User: The target is a putative alpha-glucosidase from Phytophthora, possibly just one domain: MPVHMRGGTILAMHQPALTTTSARLTPFDILVALSYTGDASGELFLDDGETINPNATIVSFTASVGMFKCTAVQNHYVDAHTSLVNKVIVLGVTSSPSRVSLGFISNYDSDTQRLEIDLTSANQTIDTDFSIIWE

The starting binder is a nanobody: EVQLVESGGGLVQPGGSLRLSCAASGRTFSRLVMGWFRQAPGQEREFVALILSKTGSTDYSDSAKGRFTISRDNAKNTVYLQMNSLKPEDTGVYFCAATDDFGLEFDYWGQGTQVTVSS

Predicted starting complex, target first:
Amino acid sequence: MPVHMRGGTILAMHQPALTTTSARLTPFDILVALSYTGDASGELFLDDGETINPNATIVSFTASVGMFKCTAVQNHYVDAHTSLVNKVIVLGVTSSPSRVSLGFISNYDSDTQRLEIDLTSANQTIDTDFSIIWE
Amino acid sequence: EVQLVESGGGLVQPGGSLRLSCAASGRTFSRLVMGWFRQAPGQEREFVALILSKTGSTDYSDSAKGRFTISRDNAKNTVYLQMNSLKPEDTGVYFCAATDDFGLEFDYWGQGTQVTVSS
């Protein structure tokens, strides 16, 4: 089944989880689909599920050629601190990078132009500012 | 080891422009992520701009975006910060910084150059 993502978008998704009580604790995978010009953006809105919630966390994502940035624009949802980032996956990477930030383990597939960057060792929370650079 | 030397600071009127330069010496300029930071008296050093080594992609703080432009000249081992539409709140010591660790911790710092924006 083909999955299509518009160029220039960034989505954060919980990993699939079992139906157990721990399902709400799964880390995020962040999928970055670079546009033809090498840019992407997106947002993640986290709250307790209420219709109007001044206690929300809003995270902004931006990307360009060789760079991904996560910024907590508003950080009022306390439970966001427990949400980790598992991977950042970048689509539209036209050449294999020789270096990635912090020496993160990465895997590049030239056939699909997909770069996966593994953040599990960093214990990176989704509600904290961070950047990833690759070249 | 990398050494960084800033220049181009000075006194300027609000709305004016300055161009800062940072000359880098050492063996690895082409691998370095270069950046500019600034520090007002009594405040912590804050990020202004960075530029990647290979792609030349740039990032800016919210206060710099639209007014400041970072660029690099690899033939001269120099990074620049063009500052336009300067405001009094831009006053501070501007530091050139570099890392080969891709922006997580800047390891190399210049001595700083003073920028003062006042009438």

Where is the site?

Advisor: It spans target strand residues Ser64, Met67, Lys69, Arg99, Val100 and Ile133 to Glu135, plus loop residues Val65, Gly66 and Ser101. All structures and outcomes here are computed, not measured. Numbering is sequential along each chain, without an antibody scheme.

User: Suppose the binder receives R31Y in CDR1 and S57R in CDR2. What happens?

Advisor: The start has no reliable placement, so the old contacts are unknown. Binding probably weakens. The variant is also unplaced, leaving the cause unclear.

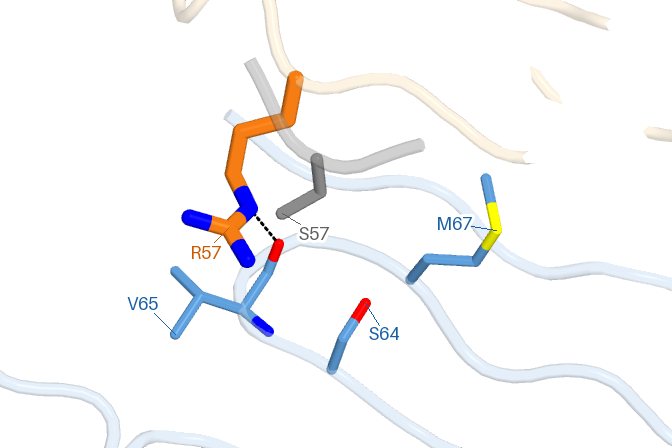
S57R near target Ser64, Val65 and Met67, with the old side chain gray, the new orange and target residues blue. Each close-up shows one of several predicted models, with close polar atoms joined by dashes; the description keeps to bonds found in a majority of the models.

User: Quick check on S57N, from that same unplaced start: gain, loss or wash?

Advisor: A predicted loss, again without contacts to explain it. The start remains the incumbent, the best design so far.

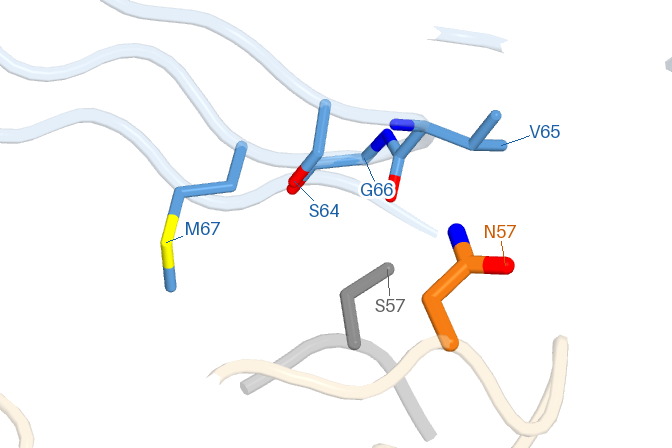
S57N near target Ser64 to Met67.

User: Is the variant with T55S in CDR2 and G103N in CDR3 stronger?

Advisor: Yes, it is predicted stronger and becomes the incumbent. A definite pose emerges: binder Ser55 rests against target Val65, and binder Asn103 against target Leu102, each hydrogen-bonding to its partner's backbone. Either replacement could be responsible.

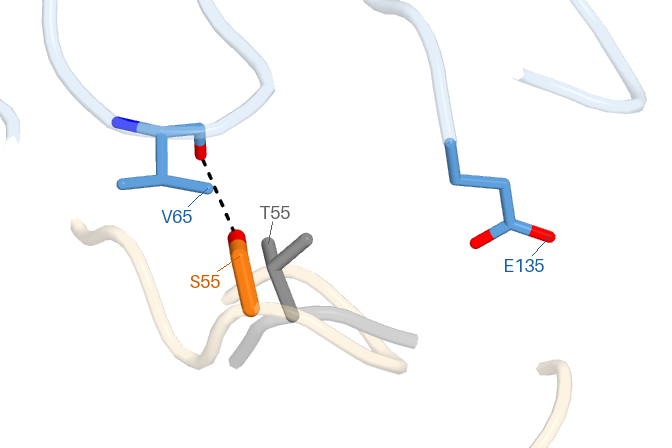
T55S near target Val65 and Glu135.

User: Binder Leu52 in CDR2 nestles against target Gly66, Met67 and Ile133. Is L52M an upgrade?

Advisor: No, a large predicted downgrade. The pose becomes uncertain. Methionine is also hydrophobic, so this patch probably needs leucine's shape.

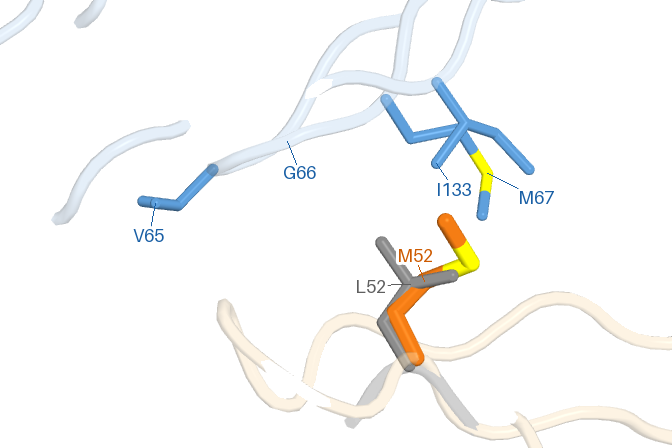
L52M laid onto the earlier pose, near target Gly66, Met67 and Ile133.

User: Suppose S55T and N103F replace the residues bonding to the backbone of target Val65 and Leu102. What happens?

Advisor: Binding is expected to weaken greatly, and no dependable pose remains. Phenylalanine cannot make asparagine's side-chain hydrogen bonds, and threonine's methyl may crowd Val65, but this step cannot separate them.

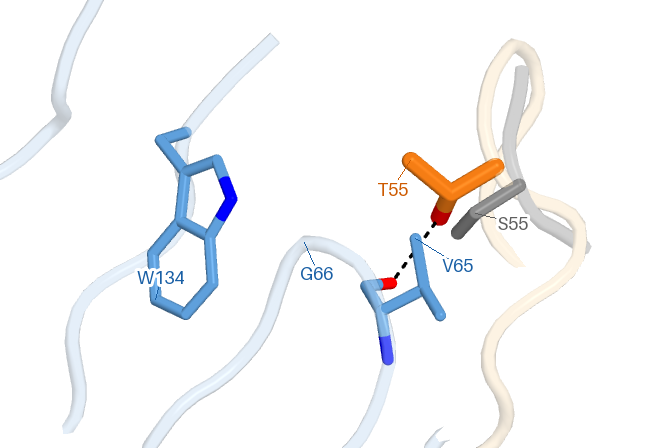
S55T near target Val65, Gly66 and Trp134.

User: Binder Lys54 lies against target Glu135, while binder Ser57 hydrogen-bonds to target Ser64 and Val65's backbone. K54Y with S57A: gain, loss or wash?

Advisor: A large predicted loss, with no settled pose. Removing the serine hydroxyl, the positive charge near Glu135, or both may explain it.

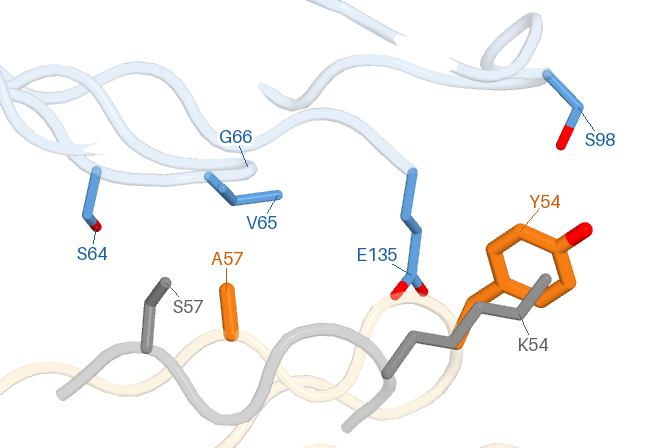
S57A and K54Y near target Ser64, Val65 and Glu135.

User: Is L52R, replacing the leucine against target Gly66, Met67 and Ile133, a stronger binder?

Advisor: No, it is predicted far weaker and cannot be placed reliably. A long, charged side chain probably suits this nonpolar patch poorly.

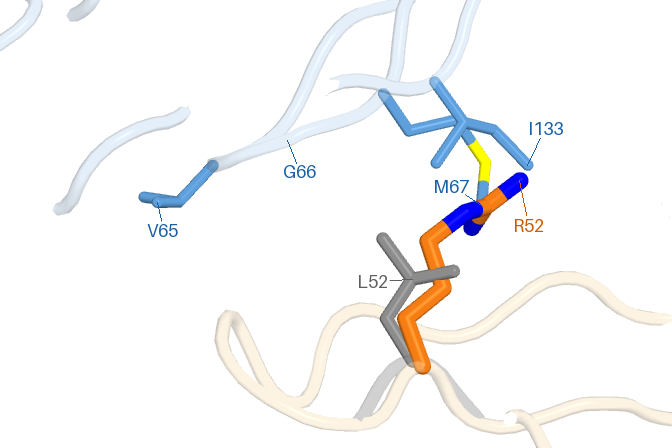
L52R laid onto the earlier pose, near target Gly66, Met67 and Ile133.

User: Binder Val33 in CDR1 makes no consistent target contact. Is V33I an upgrade?

Advisor: Yes, a predicted upgrade, and it carries forward. Ile33 just reaches target Ile133, so its extra carbon may extend the hydrophobic contact.

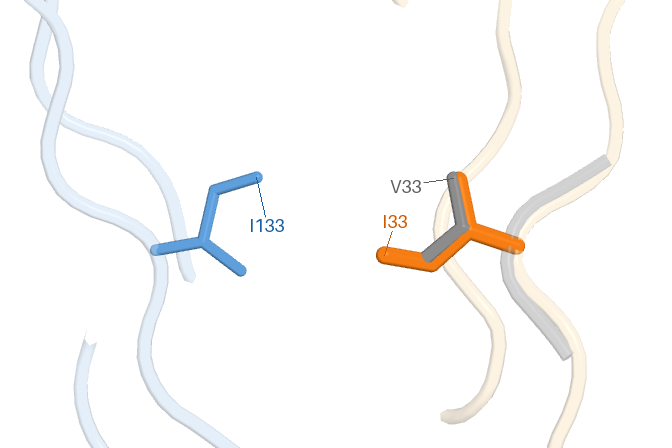
V33I near target Ile133.

User: Binder Asp59 in CDR2 leans on target Met67 and Lys69, forming a salt bridge with the lysine. Suppose D59I comes next?

Advisor: Predicted binding falls sharply, and the pose becomes doubtful. Isoleucine cannot pair with Lys69's charge, which suggests the bridge matters.

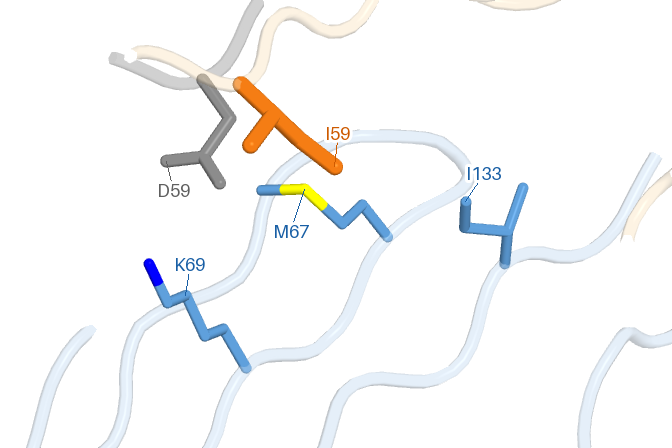
D59I near target Met67, Lys69 and Ile133.

User: Binder Asn103 hydrogen-bonds to target Leu102's backbone. N103F alone: gain, loss or wash?

Advisor: A predicted loss. Phe103 only grazes target Ser101, probably too little to repay the missing hydrogen bond.

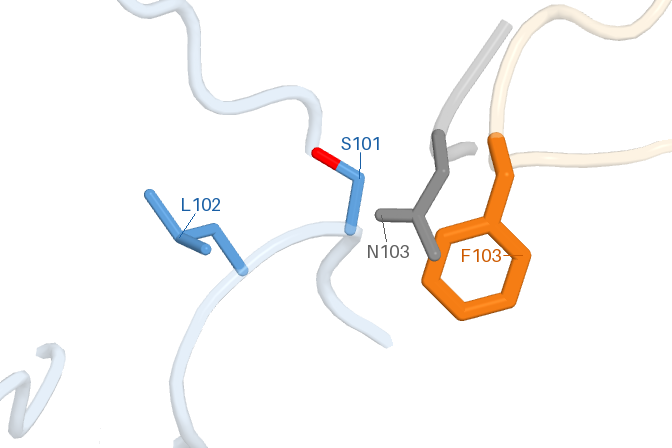
N103F near target Ser101 and Leu102.

User: Binder Phe102 in CDR3 covers target Arg99, Val100, Ser101, Ile133, Trp134 and Glu135. Is the F102I variant stronger?

Advisor: Yes, it is predicted stronger and becomes the incumbent. Ile102 meets the same residues, so a smaller aliphatic group may simply fit them more comfortably.

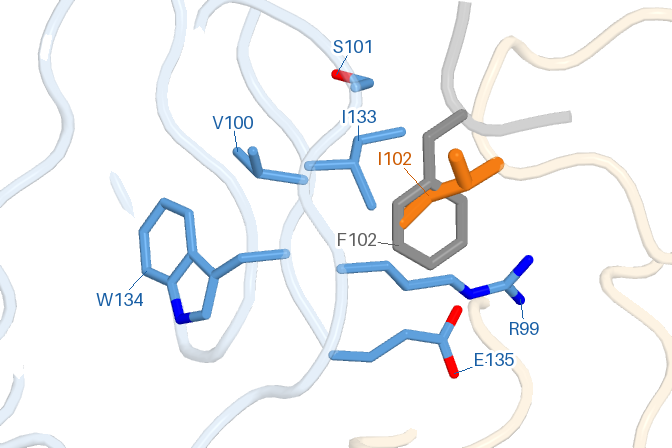
F102I near target Arg99 to Ser101 and Ile133 to Glu135.

User: Binder Ser55 touches target Val65 and bonds to its backbone. Is S55N an upgrade?

Advisor: No, a predicted downgrade. Asn55 still touches Val65, but that hydrogen bond goes, as does binder Ser57's to target Ser64. New bonds from the backbone of binder Ser53 and Lys54 to target Glu135 apparently fail to compensate. Serine's small size probably suits this loop.

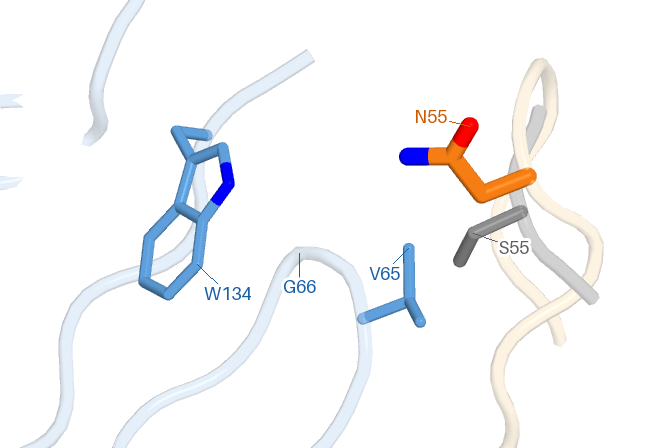
S55N near target Val65, Gly66 and Trp134.

User: Suppose T28G, I102L and E105N arrive together. Binder Ile102 covers the patch around target Val100 and Ile133, while binder Thr28 in CDR1 and Glu105 in CDR3 lack lasting contacts. What happens?

Advisor: Predicted binding improves, and all three carry forward. Binder Leu102 keeps that patch except target Trp134, while Gly28 and Asn105 make no lasting contact either. The contacts do not explain the gain or single out a replacement.

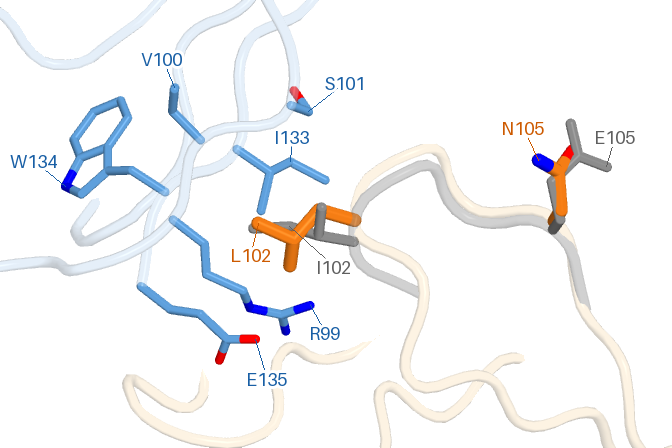
I102L and E105N, with target Arg99 to Ser101 and Ile133 to Glu135.

User: Binder Ser53 in CDR2 hydrogen-bonds to target Glu135. S53D: gain, loss or wash?

Advisor: A predicted loss. Asp53 puts a negative charge beside Glu135, and repulsion likely outweighs a new bond from binder Lys54's backbone to that glutamate.

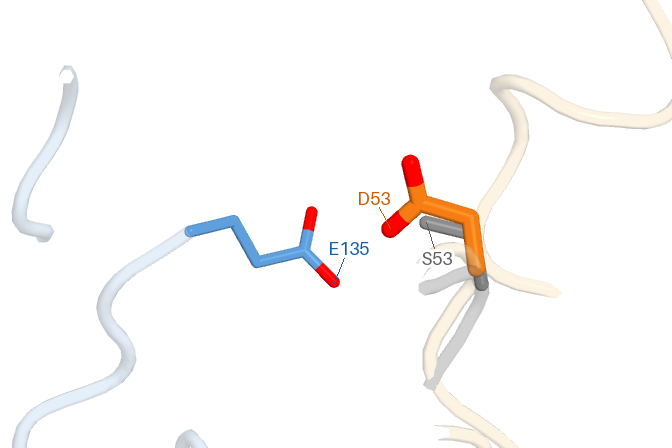
S53D near target Glu135.

User: Is a variant with L52I, D100H and L102M stronger? Both binder leucines meet patches that share target Ile133, and binder Asp100's backbone bonds to target Arg99.

Advisor: No, it is predicted far weaker, with no trustworthy pose. Reshaping either leucine could spoil the fit, though His100 could also be responsible.

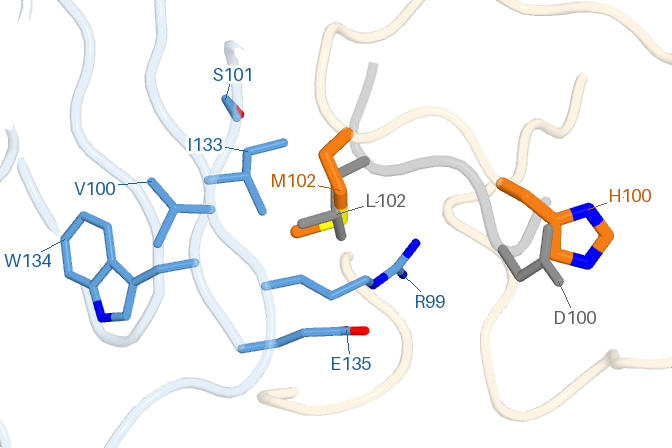
L102M and D100H near target Arg99 to Ser101 and Ile133 to Glu135.

User: Binder Leu102 sits against target Arg99 to Ser101, Ile133 and Glu135, while binder Asn103 now only brushes Ser101. Is L102E with N103Y an upgrade?

Advisor: No, a steep predicted downgrade, and the binder shifts. Glu102 merely skims target Ser98, Arg99 and Val100, and Tyr103 skims Val100 and Ser101. Binder Arg31's backbone now bonds to target Arg99, and binder Ile33 and Leu52 meet target Glu135, but binder Ser57 loses its bond to target Ser64. Putting a charge on a partly hydrophobic patch may drive this, though tyrosine could contribute.

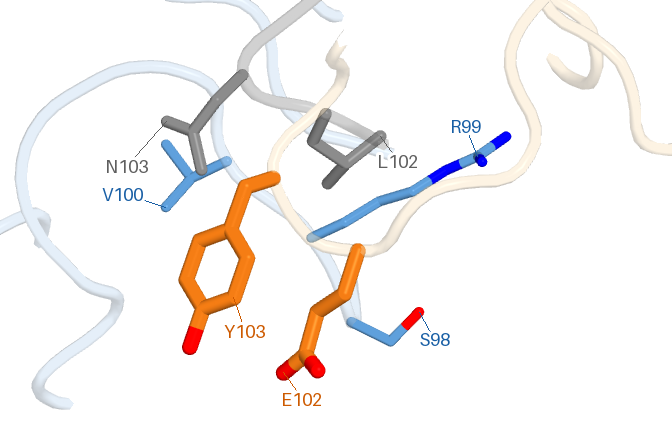
L102E and N103Y near target Ser98, Arg99 and Val100, with the old binder laid onto the new pose.

User: Suppose N103T replaces the asparagine brushing target Ser101. What happens?

Advisor: Predicted binding hardly changes, so the incumbent stays. Thr103 makes the same light contact, suggesting that another small polar residue serves here.

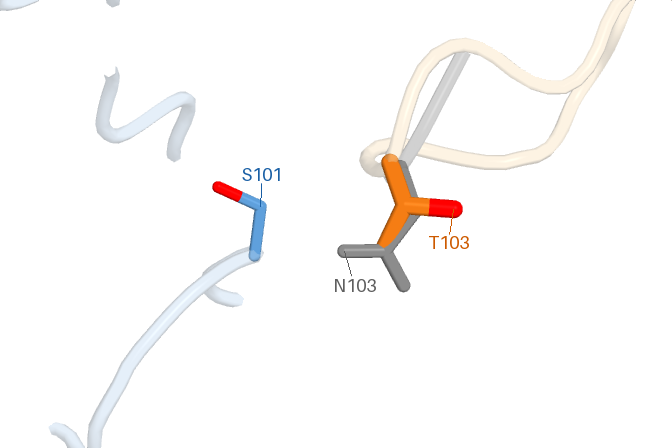
N103T near target Ser101.

User: Binder Leu52 meets target Gly66, Met67 and Ile133, and binder Lys54 meets target Glu135. L52N with K54Y: gain, loss or wash?

Advisor: A large predicted loss, leaving the placement unresolved. Polar asparagine probably suits the hydrophobic patch poorly, but losing the lysine may also hurt.

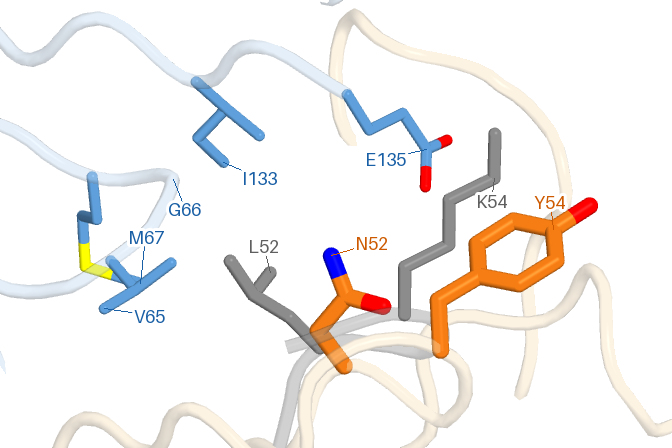
L52N and K54Y laid onto the earlier pose, near target Met67, Ile133 and Glu135.

User: Which design is best overall?

Advisor: The incumbent carrying T28G, V33I, T55S, F102L, G103N and E105N, which has a confidently modelled interface and far better predicted binding than the start: EVQLVESGGGLVQPGGSLRLSCAASGRGFSRLIMGWFRQAPGQEREFVALILSKSGSTDYSDSAKGRFTISRDNAKNTVYLQMNSLKPEDTGVYFCAATDDLNLNFDYWGQGTQVTVSS

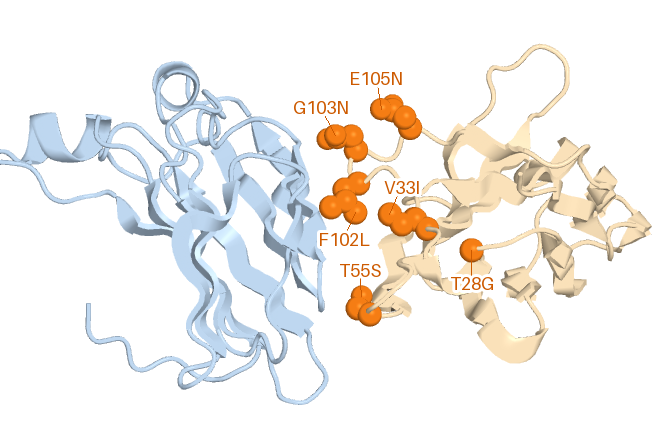
The final complex, with the target pale blue, the binder pale orange and side chains that differ from the start as orange spheres.

User: What does this target want from a binder?

Advisor: The predictions favor an interface carried by CDR2 and CDR3. In CDR2, they favor leucine at 52 against target Gly66, Met67 and Ile133, and small hydrogen-bonding serines at 53, 55 and 57 facing target Glu135, Val65 and Ser64. Aspartate at 59 pairs with target Lys69. Lysine at 54 lies beside Glu135, though it is never replaced alone.

In CDR3, they favor a branched aliphatic residue at 102 and a small polar one at 103, with binder Asp100's backbone bonding to target Arg99. Binder Leu104 meets target Ile133, which the favored isoleucine at 33 in CDR1 also just reaches.

They argue against replacing binder Leu52, putting an acid beside target Glu135, removing the salt bridge, or adding bulk at binder positions 55 and 103.